Side-chain swaps in a nanobody against a Deinococcus head-tail adaptor protein

The target is a head-tail adaptor protein from Deinococcus: MSAHATLRRPEPEVVTLLVRTTTAGRLGEGTATYAPGETVRARVSPITAEQANRAGLSSTVTRLRIRFVPTRPVAVGDRYQLRGRTWEAISVEGRTSYAAALVEARP

The starting nanobody, numbered sequentially along its chain, is: QVQLQESGGGLVQAGGSLRLSCAASGSISSFYQMGWYRQAPGKQRELVAVIRSSFTYYADSVKGRFTISRDNAKNTVYLQMDSLRPEDTAVYYCNADDGRPTPKVYWGQGTQVTVSS

Predicted structure:
Amino acid sequence: MSAHATLRRPEPEVVTLLVRTTTAGRLGEGTATYAPGETVRARVSPITAEQANRAGLSSTVTRLRIRFVPTRPVAVGDRYQLRGRTWEAISVEGRTSYAAALVEARP
Amino acid sequence: QVQLQESGGGLVQAGGSLRLSCAASGSISSFYQMGWYRQAPGKQRELVAVIRSSFTYYADSVKGRFTISRDNAKNTVYLQMDSLRPEDTAVYYCNADDGRPTPKVYWGQGTQVTVSS
């Protein structure tokens, strides 16, 4: 039997972990900027309608779950470049050998 | 309000070393990320290094020569600068970033580093 018998295992995608920096500013608020950092291979899957409904999440926002071996601590607010778009983590799960992030598309 | 104070700048010959310190008036562990930036005359302020927990990241121009570190007990972030070059001459600024989408960023006043050939 082919590898297709292992359903729901999409081909890993290359994801760029963005590095947060800030613009020069004085007195309080600044603007975060993001530069390309390391790349990882990640499994990417959509959020099911049932998962979104249980979490109280709107259908107007595109969301993905990404899973990868982390090269740095994961945090809410982390950003990723994937599929020609920027994504932001709204929740994360992190271990030494495993990270998962629920991400939303940025405009 | 968190206040940041840089120190350790000065005049040094090329190939020399300096250690910068950034002392915070509050706990640095409460911030998402701390960093060092620099601004040379006539240029934009640029990233030097950032630190978040055990994660560090360096601009390509300083990688292998500079080391960022932190001491949570002293609420201090350090920048060890080795193999200094004249192009490292700049005012060095420490900052603290709270990690919000619209960040609340605290900057120090800066410390001058001058590297003579």

All structures and effects described here come from computation, and none was measured by experiment.

Trial 1 makes the swap D97H in the binder's CDR3. D97 lies against the target's R20 and T22 and forms a salt bridge with R20. Predicted binding is much weaker than for the starting design, which stays the current lead. The variant cannot be placed reliably on the target. Histidine is mostly neutral, so the likely cost is the lost charge pairing with R20.

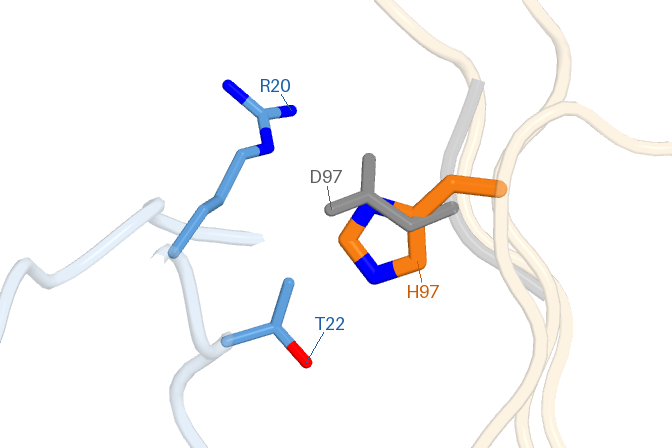
D97H, laid onto the earlier pose near target R20 and T22, with the old side chain gray, the new one orange and target residues blue. Each close-up shows one of several predicted models, with close polar atoms joined by dashes; some don't hold up in repeat predictions, and the text doesn't count them.

Trial 2 tries Y32G in CDR1, where the tyrosine rests against the target's R20 and hydrogen-bonds to its D78. The result is a far poorer predicted binder, with no dependable binding pose. Glycine probably fails because it offers neither a ring to cover the arginine nor a hydroxyl for the aspartate.

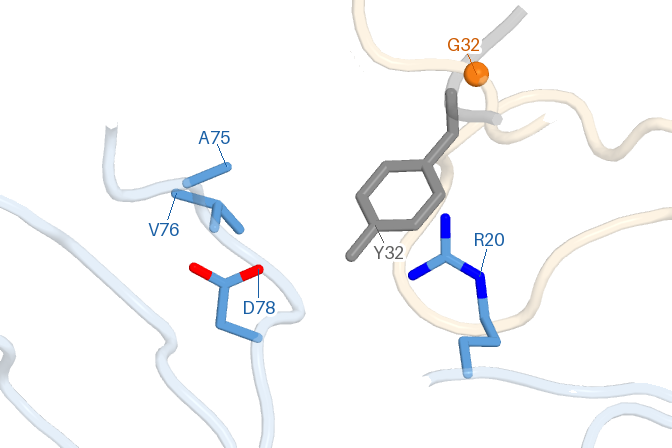
Y32G near target R20, A75, V76 and D78.

Trial 3 combines V50Y in CDR2 with V105A in CDR3. V50 only grazes the target's V19 and R20, while V105 sits against its T22. Predicted binding is much weaker, and the placement becomes uncertain. Tyrosine may crowd the interface, or alanine may leave a gap beside T22, but the two effects cannot be separated.

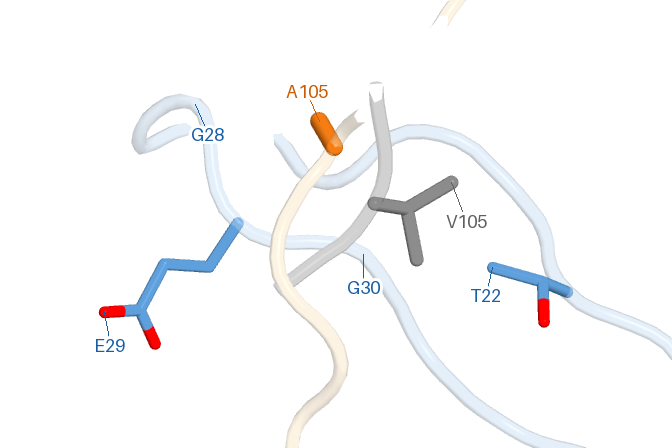
V105A near target T22, G28, E29 and G30.

Trial 4 pairs Y57D in CDR2 with R100Q in CDR3. Y57 covers the target's V19, and R100 hydrogen-bonds through its backbone to the target's R20. This variant is a much poorer predicted binder, and no trustworthy pose emerges. A short, charged aspartate seems a poor partner for valine, though R100Q may share the blame.

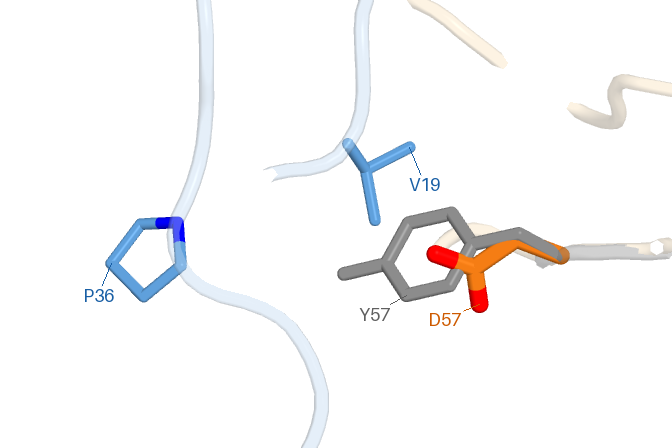
Y57D, laid onto the earlier pose near target V19 and P36.

Trial 5 changes two CDR3 neighbors with D98T and G99L. Both old residues only brush the target's R20. Predicted binding is stronger, and the variant becomes the current lead, carrying both swaps forward. L99 now rests on the target's G77, while T98 makes no consistent contact. The binder's Y37 gains packing against target T22, although CDR3 gives up some contacts, including the backbone bond from R100. Leucine plausibly helps by covering the surface that a target glycine leaves open, but D98T could also matter by shaping the loop.

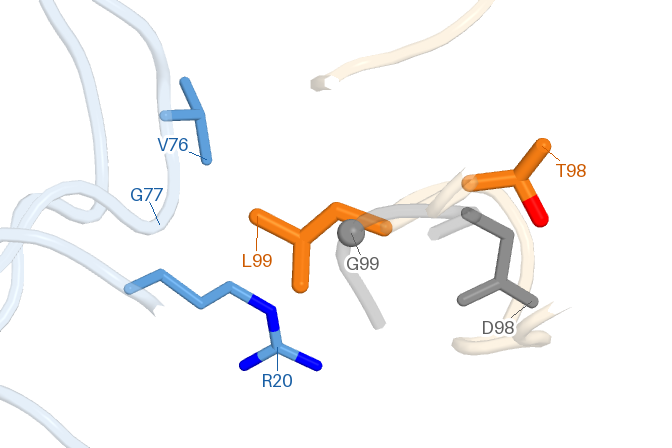
G99L and D98T near target R20, V76 and G77.

Trial 6 makes F55L in CDR2, where the phenylalanine lies against the target's V19 and R72. Predicted binding is far weaker, with no reliable pose, and the swap is dropped. Leucine is still hydrophobic, so that property alone is apparently not enough. A broad, flat ring is probably better at spanning a valine and an arginine.

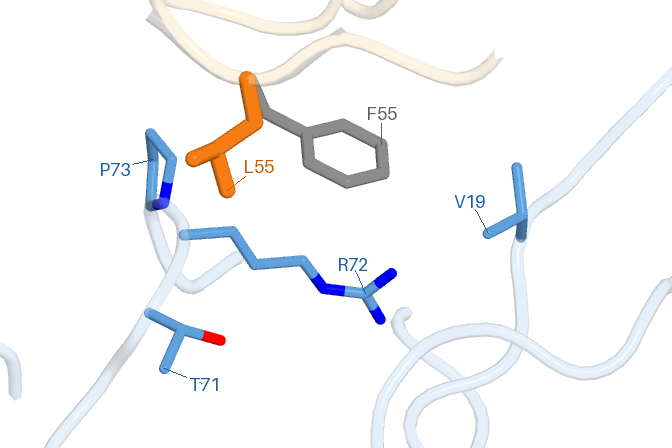
F55L, laid onto the earlier pose near target V19, T71, R72 and P73.

Trial 7 introduces S54Y in CDR2. The serine makes only glancing contact with the target's P73. The variant is a better predicted binder and takes over as the current lead. Y54 lies against the target's R72 and P73 and hydrogen-bonds to the backbone of R72, while the binder's R100 picks up contact with target V76. Aromatic rings sit well against proline and arginine, so the gain likely comes from covering a loop that serine could hardly reach.

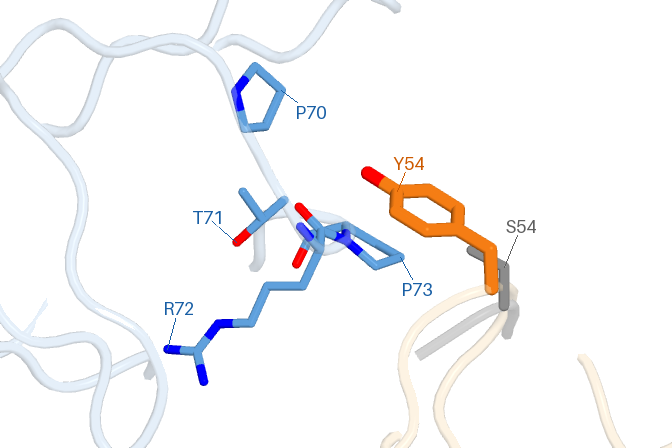
S54Y near target P70, T71, R72 and P73.

Trial 8 joins Y32H with Y57R. Y32 still contacts the target's R20 and D78, and Y57 covers its V19 and hydrogen-bonds to the backbone of its P36. Predicted binding is much weaker than for the current lead, and the model finds no convincing arrangement. Histidine may be too short to do the work of Y32, and a flexible, charged arginine may cover V19 badly. Either could account for the result.

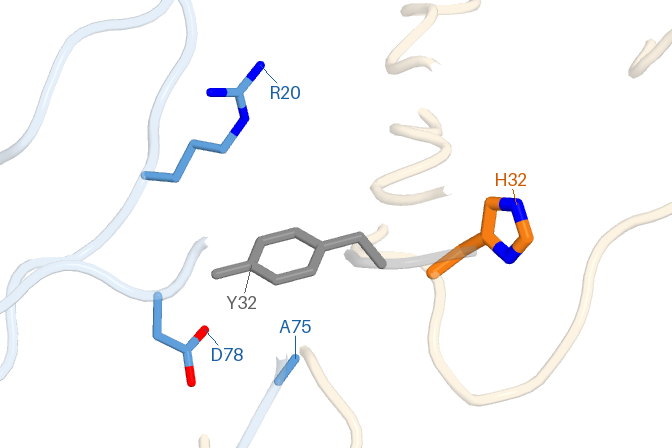
Y32H, laid onto the earlier pose near target R20, A75 and D78.

Trial 9 makes F55W and Y57H together. F55 contacts the target's V19 and R72, and Y57 contacts its V19 and the backbone of its P36. This is a better predicted binder, so both swaps pass into the current lead. W55 keeps the old contacts and extends to target P73. H57 stays on V19 but lacks the hydrogen bond to P36, which therefore seems dispensable. The larger tryptophan ring is a plausible source of the gain, although neither swap is tested alone.

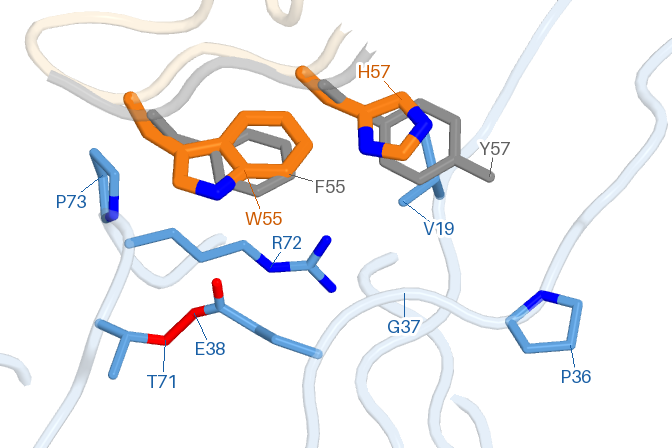
F55W and Y57H near target V19, P36, G37, E38, T71, R72 and P73.

Trial 10 combines Y32N with Y54F. In the current lead, Y32 touches the target's R20 and A75 and bonds to its D78, while Y54 rests on its R72 and P73. Predicted binding is far weaker. Neither new residue holds a steady contact, and the binder's D97, L99 and R100 also lose packing against the target. Asparagine lacks the reach and flat face of tyrosine, which may loosen the whole region around R20, but the lost hydroxyl at position 54 could contribute.

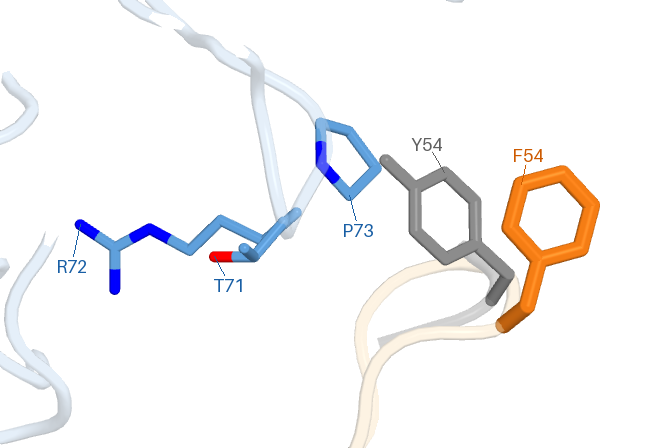
Y54F near target T71, R72 and P73.

Trial 11 pairs Y54F with L99A. Y54 contacts the target's R72 and P73, and L99 now lies against both its R20 and its G77. The variant is a poorer predicted binder, and the current lead stands. F54 retains both contacts, but A99 only skims R20, and the binder's S53 slips off target P73. The smaller side chain at 99 is a likely cause, though Y54F is not cleared. That F54 stays in place here also suggests that Y32N did much of the damage in trial 10.

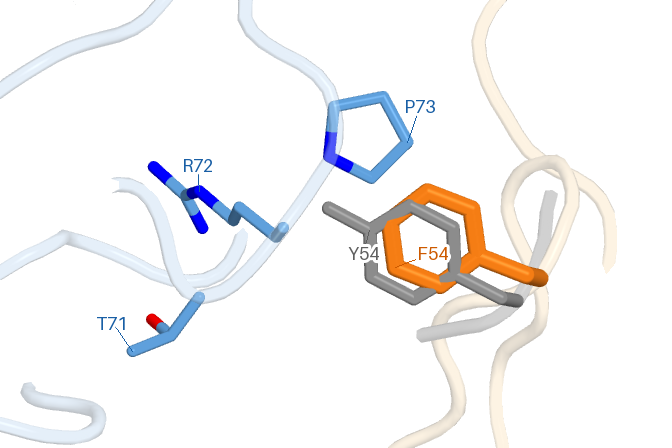
Y54F near target T71, R72 and P73.

Trial 12 tries S53F in CDR2 with L99S. S53 touches the target's P73, and L99 covers its R20 and G77. Predicted binding is weaker, so neither swap is kept. F53 reaches only P73, as serine did. S99 trades the leucine's packing for a backbone hydrogen bond to R20, and the binder's P101 and P103 gain contacts. However, Y54 loses its packing on target R72, and D97 loses its packing on R20. The result again fits a need for nonpolar bulk at 99, although F53 may also disturb its neighbor.

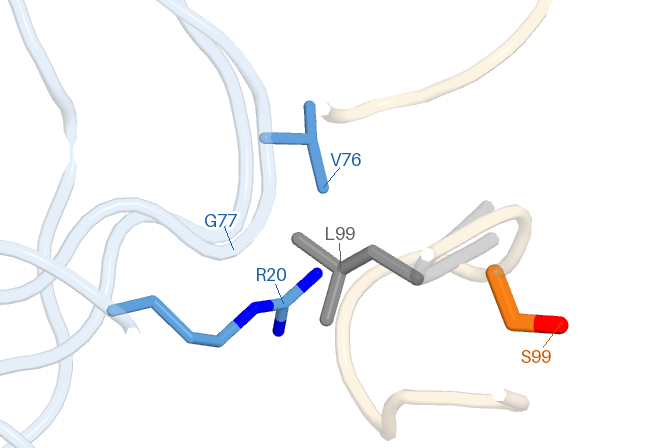
L99S near target R20, V76 and G77.

Trial 13 makes S53G alone, removing the small side chain that touches the target's P73. Predicted binding is essentially unchanged, and the current lead keeps its serine. G53 hardly meets P73, but the binder's Y54 gains contact with target T71 and a hydrogen bond to the backbone of R72. Either the serine contributes little or these changes offset its loss.

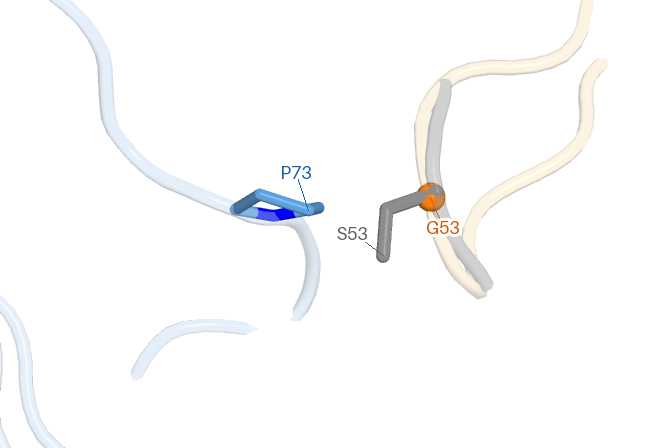
S53G near target P73.

Trial 14 combines Y54G with W55Y. Both old rings lie against the target's R72 and P73, and W55 also reaches its V19. The outcome is a much poorer predicted binder. G54 scarcely touches P73, and Y55 contacts only R72, to which it hydrogen-bonds. The binder's R52 and S53 lose contacts with P73 as well, and a new salt bridge from R100 to target E88 does not make up the difference. Removing one ring and shrinking the other probably leaves too much of this target loop uncovered.

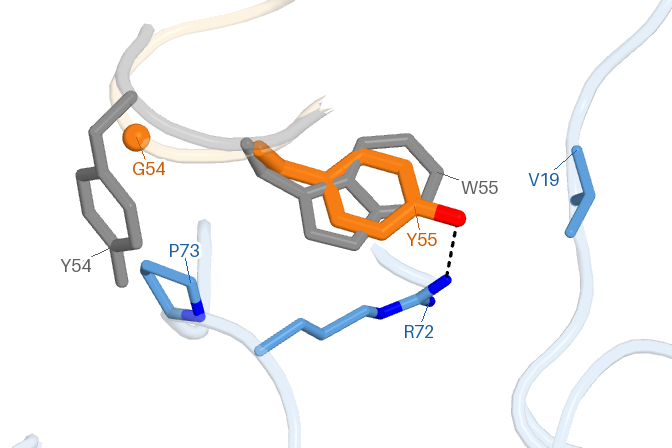
W55Y and Y54G near target V19, R72 and P73, with the old binder laid onto the new pose.

Trial 15 makes H57Q, replacing the ring that rests on the target's V19. Predicted binding is far weaker, the pose can no longer be trusted, and the swap is discarded. Glutamine resembles histidine in size and polarity but is flexible and has no ring. Since tyrosine and histidine both serve here, while the variants with aspartate, arginine or glutamine all fare badly, a flat ring seems to be what V19 needs.

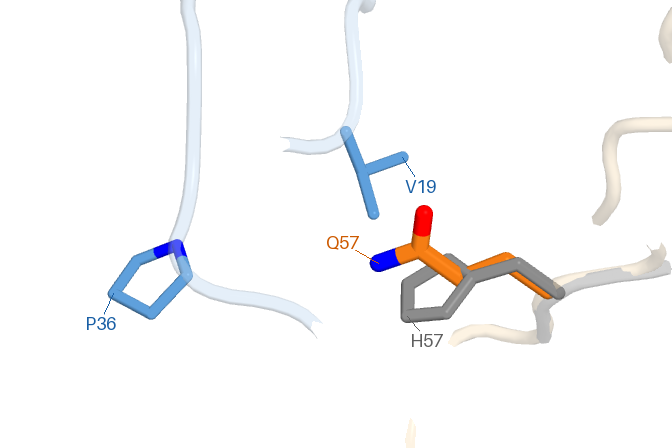
H57Q, laid onto the earlier pose near target V19 and P36.

Trial 16 pairs R52H in CDR2 with P103E in CDR3. R52 forms a salt bridge with the target's D78 and a hydrogen bond to the backbone of its P73, while sitting close to the like charge of its R72. P103 lightly brushes target R20, E29 and G30. This variant is a far poorer predicted binder and is not kept. H52 makes only faint contact with P73, A75 and D78, and the binder's Y54 comes off R72. New salt bridges from E103 to target R20 and from R100 to target E88 do not compensate. The interactions of R52 probably outweigh any repulsion from R72, though P103E may also alter the shape of CDR3.

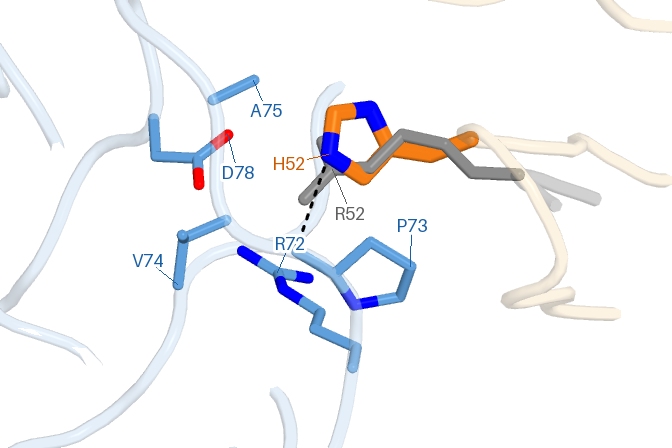
R52H near target R72, P73, V74, A75 and D78.

The best design overall is the one from trial 9, which carries S54Y, F55W, Y57H, D98T and G99L. It is a far better predicted binder than the start, although its modelled interface is only moderately certain.

Its sequence is: QVQLQESGGGLVQAGGSLRLSCAASGSISSFYQMGWYRQAPGKQRELVAVIRSYWTHYADSVKGRFTISRDNAKNTVYLQMDSLRPEDTAVYYCNADTLRPTPKVYWGQGTQVTVSS

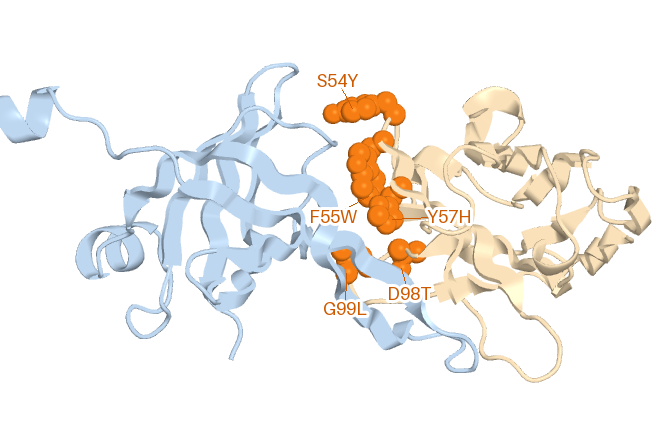
The whole final complex, with the target pale blue, the binder pale orange and the side chains that differ from the start shown as orange spheres.

Against this target, the predictions favor a row of rings in CDR2. They favor tyrosine at binder position 54 and tryptophan at 55 over the target's R72 and P73, with W55 and a ring at 57 covering its V19. They also favor keeping the partners of the target's R20 and D78: a negative charge at 97 for R20, a long positive side chain at 52 for D78, and a tyrosine at 32 that touches both. A nonpolar side chain such as leucine at 99 appears to suit R20 and G77. The evidence for 52 and 99 comes only from paired swaps.

The binder's Q33, Y37, L47, N95, V105 and W107 meet the target strand from R20 to T22, but none is tested alone. Position 53 tolerates glycine as well as serine. The predictions argue against removing the rings at 32, 54, 55 or 57, shrinking L99, or giving up the salt bridges of R52 and D97, even when new polar contacts appear elsewhere.